The target was a bacterial orotidine 5'-phosphate decarboxylase, an enzyme of pyrimidine biosynthesis. The site lay mainly on its loops, with contributions from neighbouring strands and helices, and combined exposed backbone, tyrosine rings and charged side chains. The binder was a 63-residue miniprotein that approached it with two strands and a helix.

Target sequence: MRRLCVALDTHLEEALKLVELLKGYPLIYKIGYKLFVSHGVEVIRKVRDIDYSAELFLDLKLHDIPNTVRNGVLSATTLGVDYLTLHTLGGSEMIKRASEVKGNIKLLGVTLLTSHNEEYLNEMGISLSKEELVLRLAQIGLENGCDGLVCSAHEVAFLKEKLGNFIAVVPGIRPYKVEGDDQKRTALPEEAVERGADIIVVGRPILKAQEPRKVVEDILKRIDR

Starting binder sequence: MRKRKAVEKTFRNAEGRKMRVKMRLPKDASREEIKAELKRAEEAFKGELSDELIKELEREALQ

Predicted structure:
Amino acid sequence: MRRLCVALDTHLEEALKLVELLKGYPLIYKIGYKLFVSHGVEVIRKVRDIDYSAELFLDLKLHDIPNTVRNGVLSATTLGVDYLTLHTLGGSEMIKRASEVKGNIKLLGVTLLTSHNEEYLNEMGISLSKEELVLRLAQIGLENGCDGLVCSAHEVAFLKEKLGNFIAVVPGIRPYKVEGDDQKRTALPEEAVERGADIIVVGRPILKAQEPRKVVEDILKRIDR
Amino acid sequence: MRKRKAVEKTFRNAEGRKMRVKMRLPKDASREEIKAELKRAEEAFKGELSDELIKELEREALQ
């Protein structure tokens, strides 16, 4: 079943009001640096108190020496989160050590960030193309225990063709196209699913909607088939 | 630390809206712990869980 993830990239009060409004829908909520740095584990508890069945995606993109990441993943298992990101740039040993202790958490590999463009690669002295590096990092992640990857709508079909099946988490999804949108970085819900997305991530189109329930219901229908 | 598991079902409520219940339990949960968690799930869904669905959740939790 394809899933909708709501990115709670806002302050706590607004995030909790949205969770209250959307409770009961089969949603994943993504908690990133803004909420987690400001409020810690309290965010997780409060979201779950409002929406008993909600799944939680802790998007910390862990990247450190292997033992440190392992300890972070162990700590995350005590929080009852369902998804956790780490950077595949950390390498095979880091990912393997994380995977050994993940329990029920689905580990999601992040390959390159949108800010990791060709200028960044040149600055870092990397001679691989962006596509070559993304593929290499994706392979490292999946081979060493990632359950899935965060990838763009542009990448997901290619990566699944090359690497087989994995949980594909696709950000940058908008319910409608806007003039001036970066066509490489955005997609409609149904387009992402057609390309192989398992989880689509939607932020501002839901956070800023006049009627968030209607937006969520529309998206859920479009990814259901 | 006790290993944990989840038991989940999807259903349509009276309005036809697709809903999802997900219970989280220790993997070795006792019958008493399972019944307590079922009660919390029933309270969270305010009567939207049918008796049949509750029995299915309980059955799977005992596995």

On the target, the site comprised the loop segments K23 to P26 and Y52 to A54, the loop residues D82, G103 and N104, R3 and E55 in strands, and R48, T77, R213 and E217 in helices. All structures and outcomes below were computed, and none was confirmed by experiment.

## Glutamine at position 4

The first variant changed R to Q at position 4, in the binder's first strand, where the backbone formed a hydrogen bond to the target's N104. Predicted affinity was essentially unchanged, and the starting design was retained. Q4 made the same bond, as expected of a contact that does not involve the side chain.

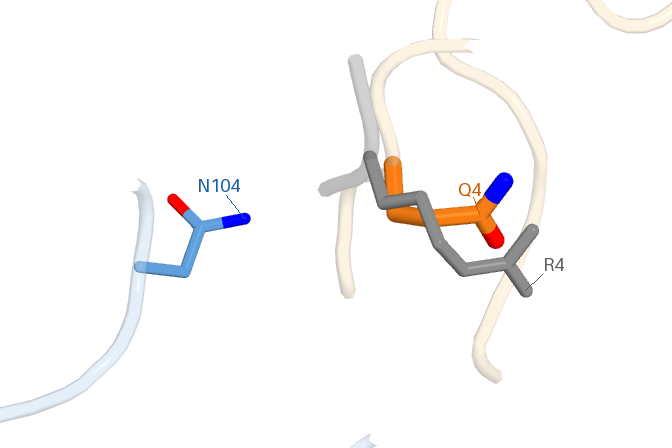
R to Q at position 4 beside the target's N104, with the old side chain in gray, the new one in orange and target residues in blue. Throughout, dashed lines are the polar contacts of just the one model drawn; the text counts only contacts that most of the models share.

## Leucine at position 22

In the binder's second strand, K22 lay against the target's S53 and E55 and formed salt bridges with E55 and D82. Changing K to L at position 22 left the modelled interaction about as strong, and the replacement was not kept. L22 lost the salt bridges but still touched S53 and bonded to it through the backbone. The lysine's charge apparently added little, or small shifts elsewhere offset its loss.

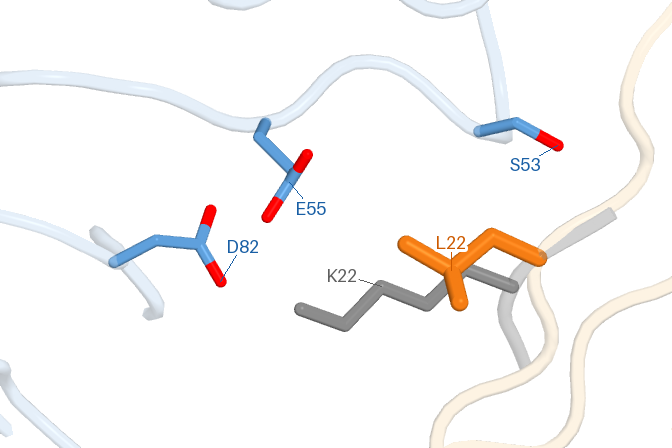
K to L at position 22, with the target's S53, E55 and D82.

## Tyrosine at 18 and threonine at 41

This variant combined K to Y at position 18 with A to T at position 41. The binder's K18, in the second strand, had paired with the target's D224, while A41, in the helix, rested on the target's Y52. The variant ranked far lower and was discarded. It could not be placed reliably on the target, so its contacts were unknown. Branched threonine may have crowded Y52, but the two replacements could not be separated.

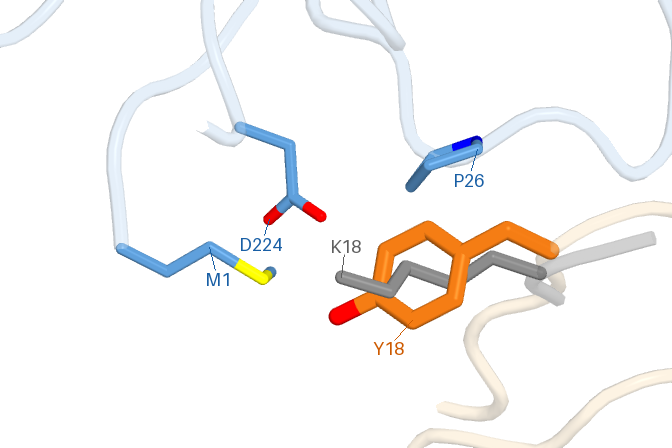
K to Y at position 18, with the target's M1, P26 and D224.

## Leucine at position 4

The next replacement, R to L at position 4, returned to the residue whose backbone bonded to the target's N104. Predicted affinity held steady, and the starting design remained the best so far. L4 exchanged that bond for contact with the target's T78. Together with the glutamine result, this suggested a tolerant position.

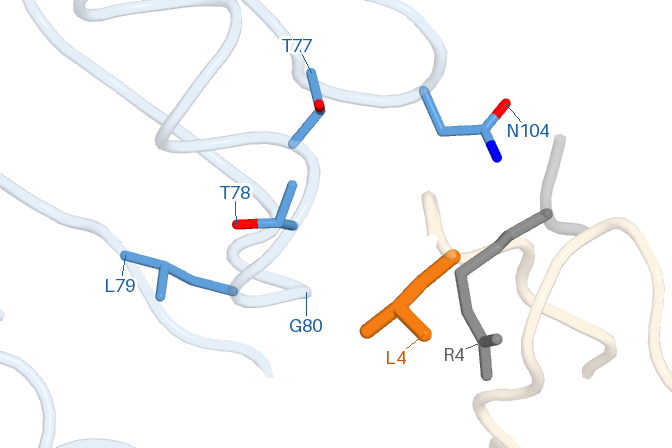
R to L at position 4, with the target's T77 to G80 and N104.

## Leucine at position 18

K to L at position 18 altered only the lysine that formed a salt bridge with the target's D224. Predicted affinity rose, and this variant became the best design so far. L18 settled against the target's P26. Elsewhere, the binder's E8 paired with the target's R3, and its R17 bonded to the backbone of the target's K23. Nonpolar contact with the proline ring may have been worth more than an exposed salt bridge, although the neighbouring adjustments could also have contributed.

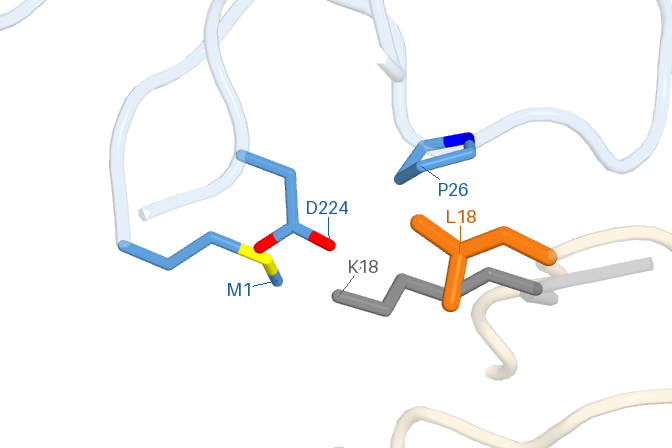
K to L at position 18, with the target's M1, P26 and D224.

## Asparagine at 18 and tyrosine at 45

L to N at position 18 was tested with F to Y at position 45. L18 had lain against the target's P26, whereas F45, in the binder's helix, only grazed the target's G24, Y52 and S53. The result was a poorer predicted binder, and neither replacement was carried forward. N18 made only marginal contact with G24 and P26, while Y45 met Y52 and formed a hydrogen bond to S53. The loss of nonpolar contact at position 18 plausibly outweighed these additions, though neither change was tested alone.

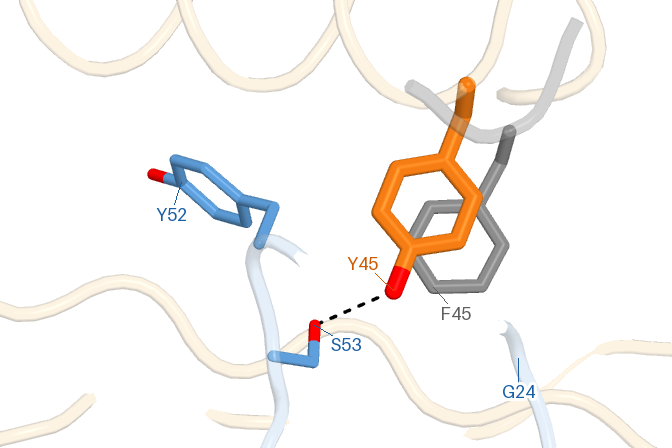
F to Y at position 45, with the target's G24, Y52 and S53.

## Arginine at position 41

A to R at position 41 placed a long, charged side chain where alanine had touched the target's Y52. Predicted affinity fell sharply, and the alanine was kept. No dependable bound arrangement emerged. The likely cause was a lack of room between the helix and the tyrosine ring, which would also fit the earlier variant containing T41.

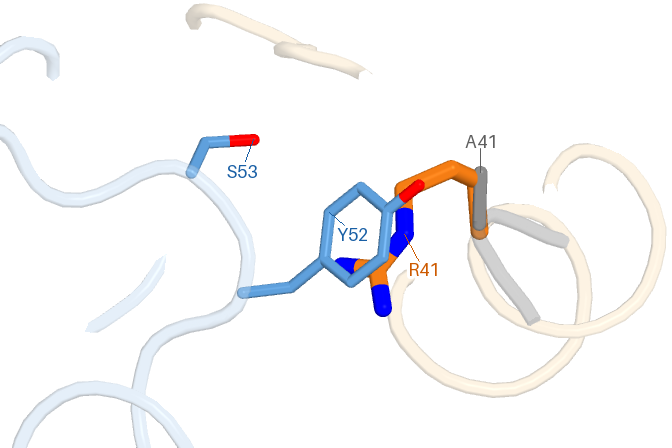
A to R at position 41, with the variant laid onto the earlier design's pose beside the target's Y52 and S53.

## Leucine at position 8

The binder's E8, in the first strand, formed a salt bridge with the target's R3 while lying near the similarly charged E55. With E to L at position 8, the modelled interaction got weaker, so the glutamate stayed. L8 found no stable partner, and the binder's R20 lost its bond to the backbone of the target's L27 and its close contact with E55. The glutamate had probably helped to organize this cluster of charges.

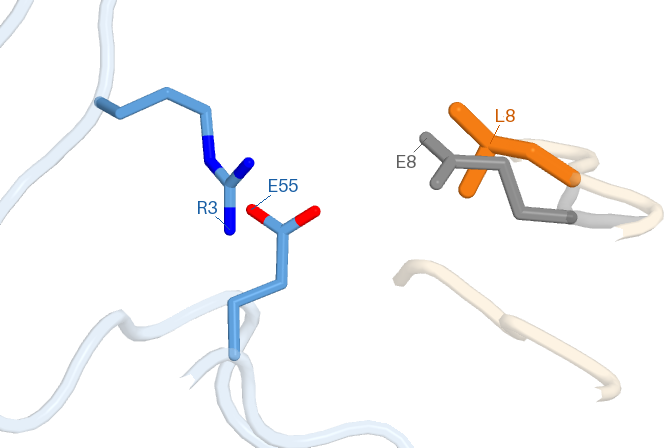
E to L at position 8, with the target's R3 and E55.

## Glutamine at position 17

R to Q at position 17 concerned a second-strand residue that bonded to the backbone of the target's K23, touched Y25 and sat near the positive R213. The variant ranked about level with the best design so far and did not displace it. Q17 formed hydrogen bonds with the target's Y25, R213 and E217. These bonds and the relief of charge repulsion seemed only to balance the lost bond to K23.

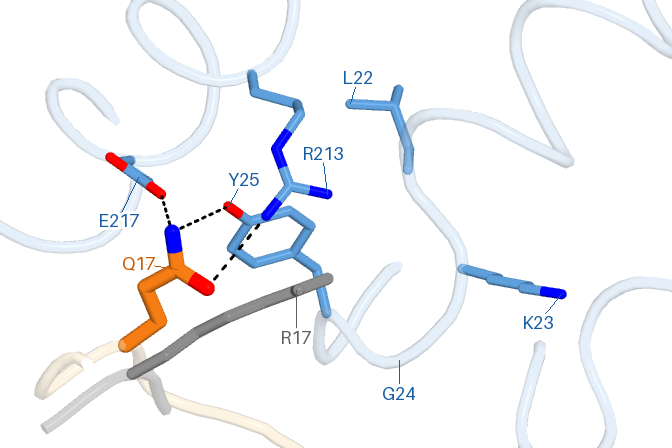
R to Q at position 17, with the target's L22 to Y25, R213 and E217.

## Arginine at 18 and methionine at 24

This variant joined L to R at position 18 with R to M at position 24. L18 had contacted the target's P26. R24, in the second strand, had bonded to the backbone of the target's Y52 and A54 and paired with D82, despite the nearby positive R48. Predicted affinity was much lower, and both replacements were dropped. The position of the binder became too uncertain for contacts to be read. Methionine cannot reproduce arginine's polar bonds, but the change at position 18 may also have been responsible.

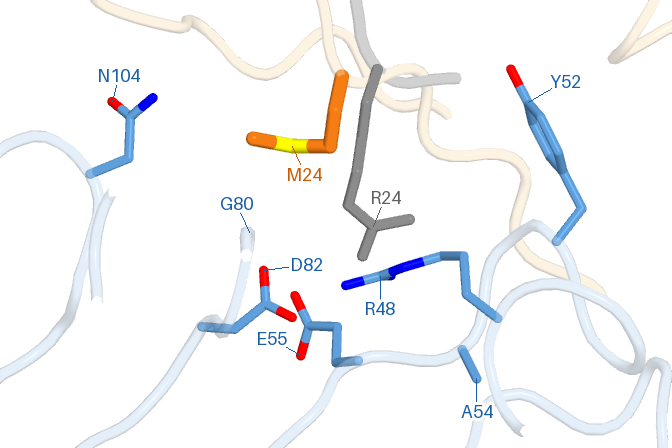
R to M at position 24, with the target's R48, Y52, A54, E55, G80, D82 and N104.

## Arginine at position 22

K to R at position 22 preserved the charge of a residue that contacted the target's S53 and formed salt bridges with E55 and D82. It gave a better predicted binder, which became the best design so far. R22 kept the S53 contacts and the D82 bridge, and now lay against E55 without pairing with it. Since leucine had made no difference here, the broad guanidinium group may have mattered more than charge alone, but the contacts did not fully explain the gain.

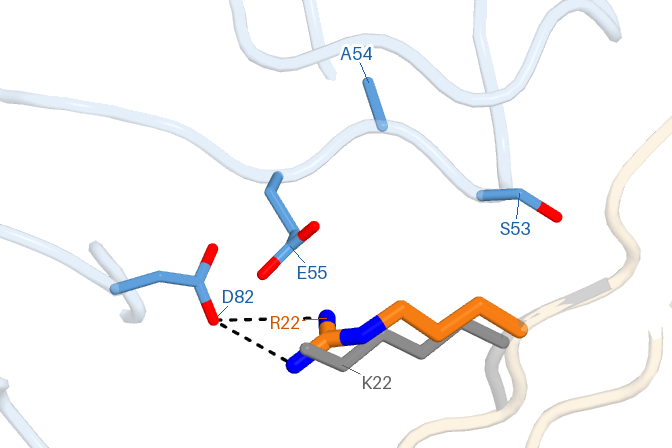
K to R at position 22, with the target's S53, A54, E55 and D82.

## Arginine at position 19

The binder's M19, in the second strand, rested on the target's G24. After M to R at position 19, predicted affinity was much the same, and the methionine was retained. R19 still covered G24 and added a hydrogen bond to the backbone of the target's K23. Either long side chain could apparently serve here, the extra bond perhaps being offset by the cost of shielding a charge from water.

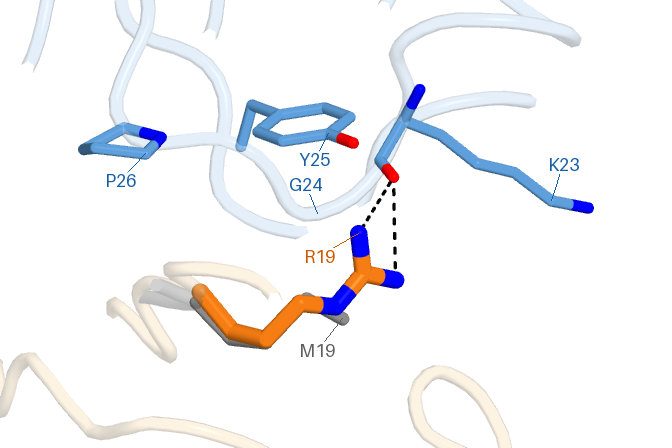
M to R at position 19, with the target's K23 to P26.

## Methionine at 4 and tryptophan at 17

R to M at position 4 accompanied R to W at position 17. R4 had bonded through its backbone to the target's N104, and R17 had sat near the target's R213. The modelled interaction became far weaker, and the variant was set aside. M4 preserved the backbone bond, W17 lay against the target's E217 and K221, and the binder's L18 lost contact with P26. Given the earlier tolerance at position 4, the bulky tryptophan was the likelier cause, although it was not tested alone.

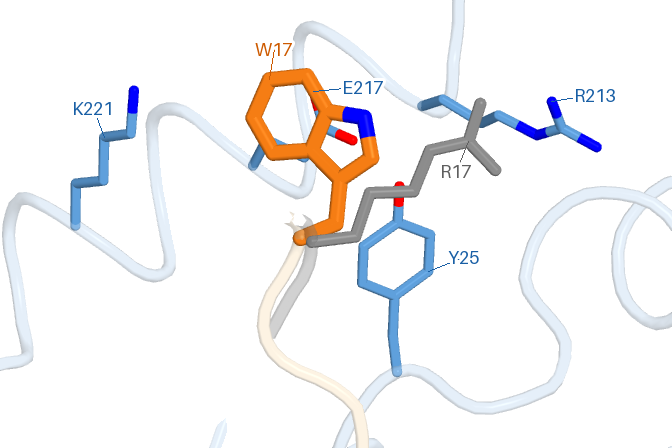
R to W at position 17, with the target's Y25, R213, E217 and K221.

## Tyrosines at 20 and 45

R to Y at position 20 was combined with F to Y at position 45. R20, in the second strand, had formed a backbone-to-backbone bond with the target's G24, touched P26, bonded to L27 and S53, and paired with E55 close to the positive R3. F45 had only brushed the target's G24, Y52 and S53. Predicted affinity was higher, and both replacements entered the best design so far.

Y20 kept the G24 bond and lay across the target's Y25, P26 and S53. Y45 contacted K23 and Y52 and formed a hydrogen bond to S53. The binder's N terminus also reached the target's T77 and N104, while L18 left P26 and R22 lost its bridge to D82. Broader aromatic coverage of the loops probably helped, as may the removal of a positive charge near R3. Neither tyrosine could be credited alone, particularly as Y45 had also appeared in a lower-ranking variant.

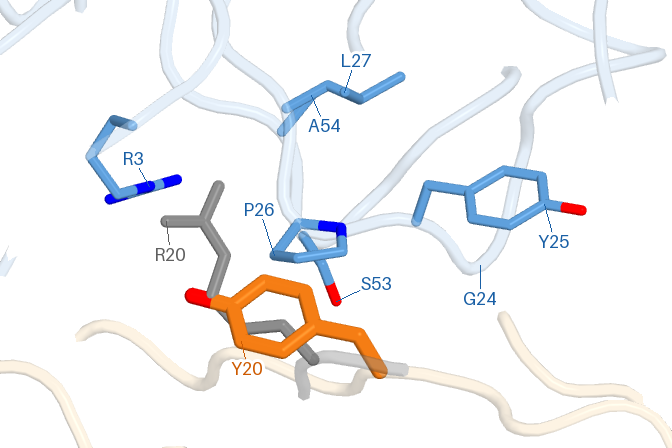
R to Y at position 20, with the target's R3, G24 to L27, S53 and A54.

## Isoleucine at position 37

E to I at position 37 altered a helix residue that both lay against the target's Y52 and formed a hydrogen bond with it. Predicted affinity fell steeply, and the glutamate was kept. I37 scarcely reached Y52, and the binder's M23 also lost contact with that ring, although its R24 regained a salt bridge to the target's D82. The glutamate's reach and hydrogen bond had probably helped to hold Y52 against the binder.

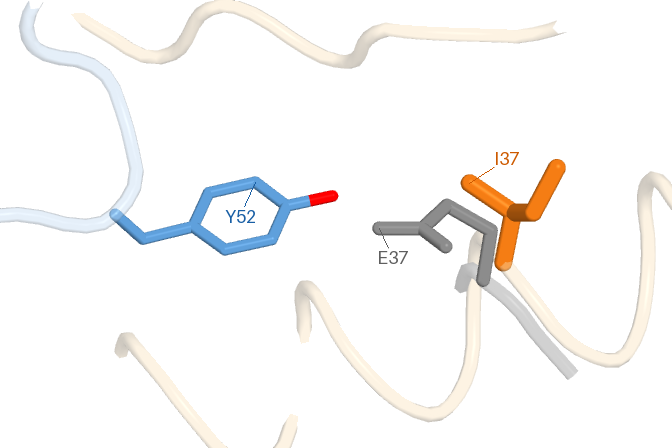
E to I at position 37, with the target's Y52.

The best design overall carried K to L at position 18, R to Y at position 20, K to R at position 22 and F to Y at position 45. It ranked far higher than the starting design, and its interface was predicted with confidence.

Final binder sequence: MRKRKAVEKTFRNAEGRLMYVRMRLPKDASREEIKAELKRAEEAYKGELSDELIKELEREALQ

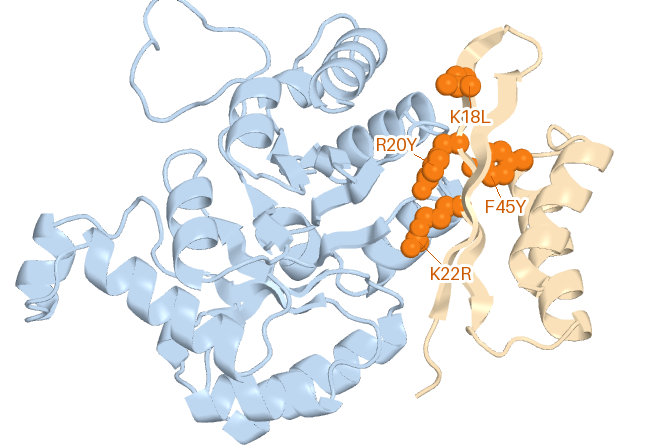
The whole final complex, with the target in pale blue, the binder in pale orange and the side chains that differ from the start as orange spheres.

The predictions favored a binder that enclosed the target's Y52, using M23, E37, A41, A44 and Y45. Position 37 was best served by a side chain able to reach and hydrogen-bond to that tyrosine, and position 41 by a small one. Along the second strand, backbone bonds to the target's G24 and S53 carried the interface, with leucine preferred to lysine at 18, arginine preferred at 22, and tyrosine at 20 favored together with tyrosine at 45. The predictions also supported keeping glutamate at 8 and, less certainly, arginine at 24. Positions 4 and 19 tolerated the single replacements tried, and position 17 accepted glutamine. The changes to avoid were bulk at 41, nonpolar replacements at 8 and 37 and, on the evidence of paired changes only, tryptophan at 17 and asparagine, arginine or tyrosine at 18.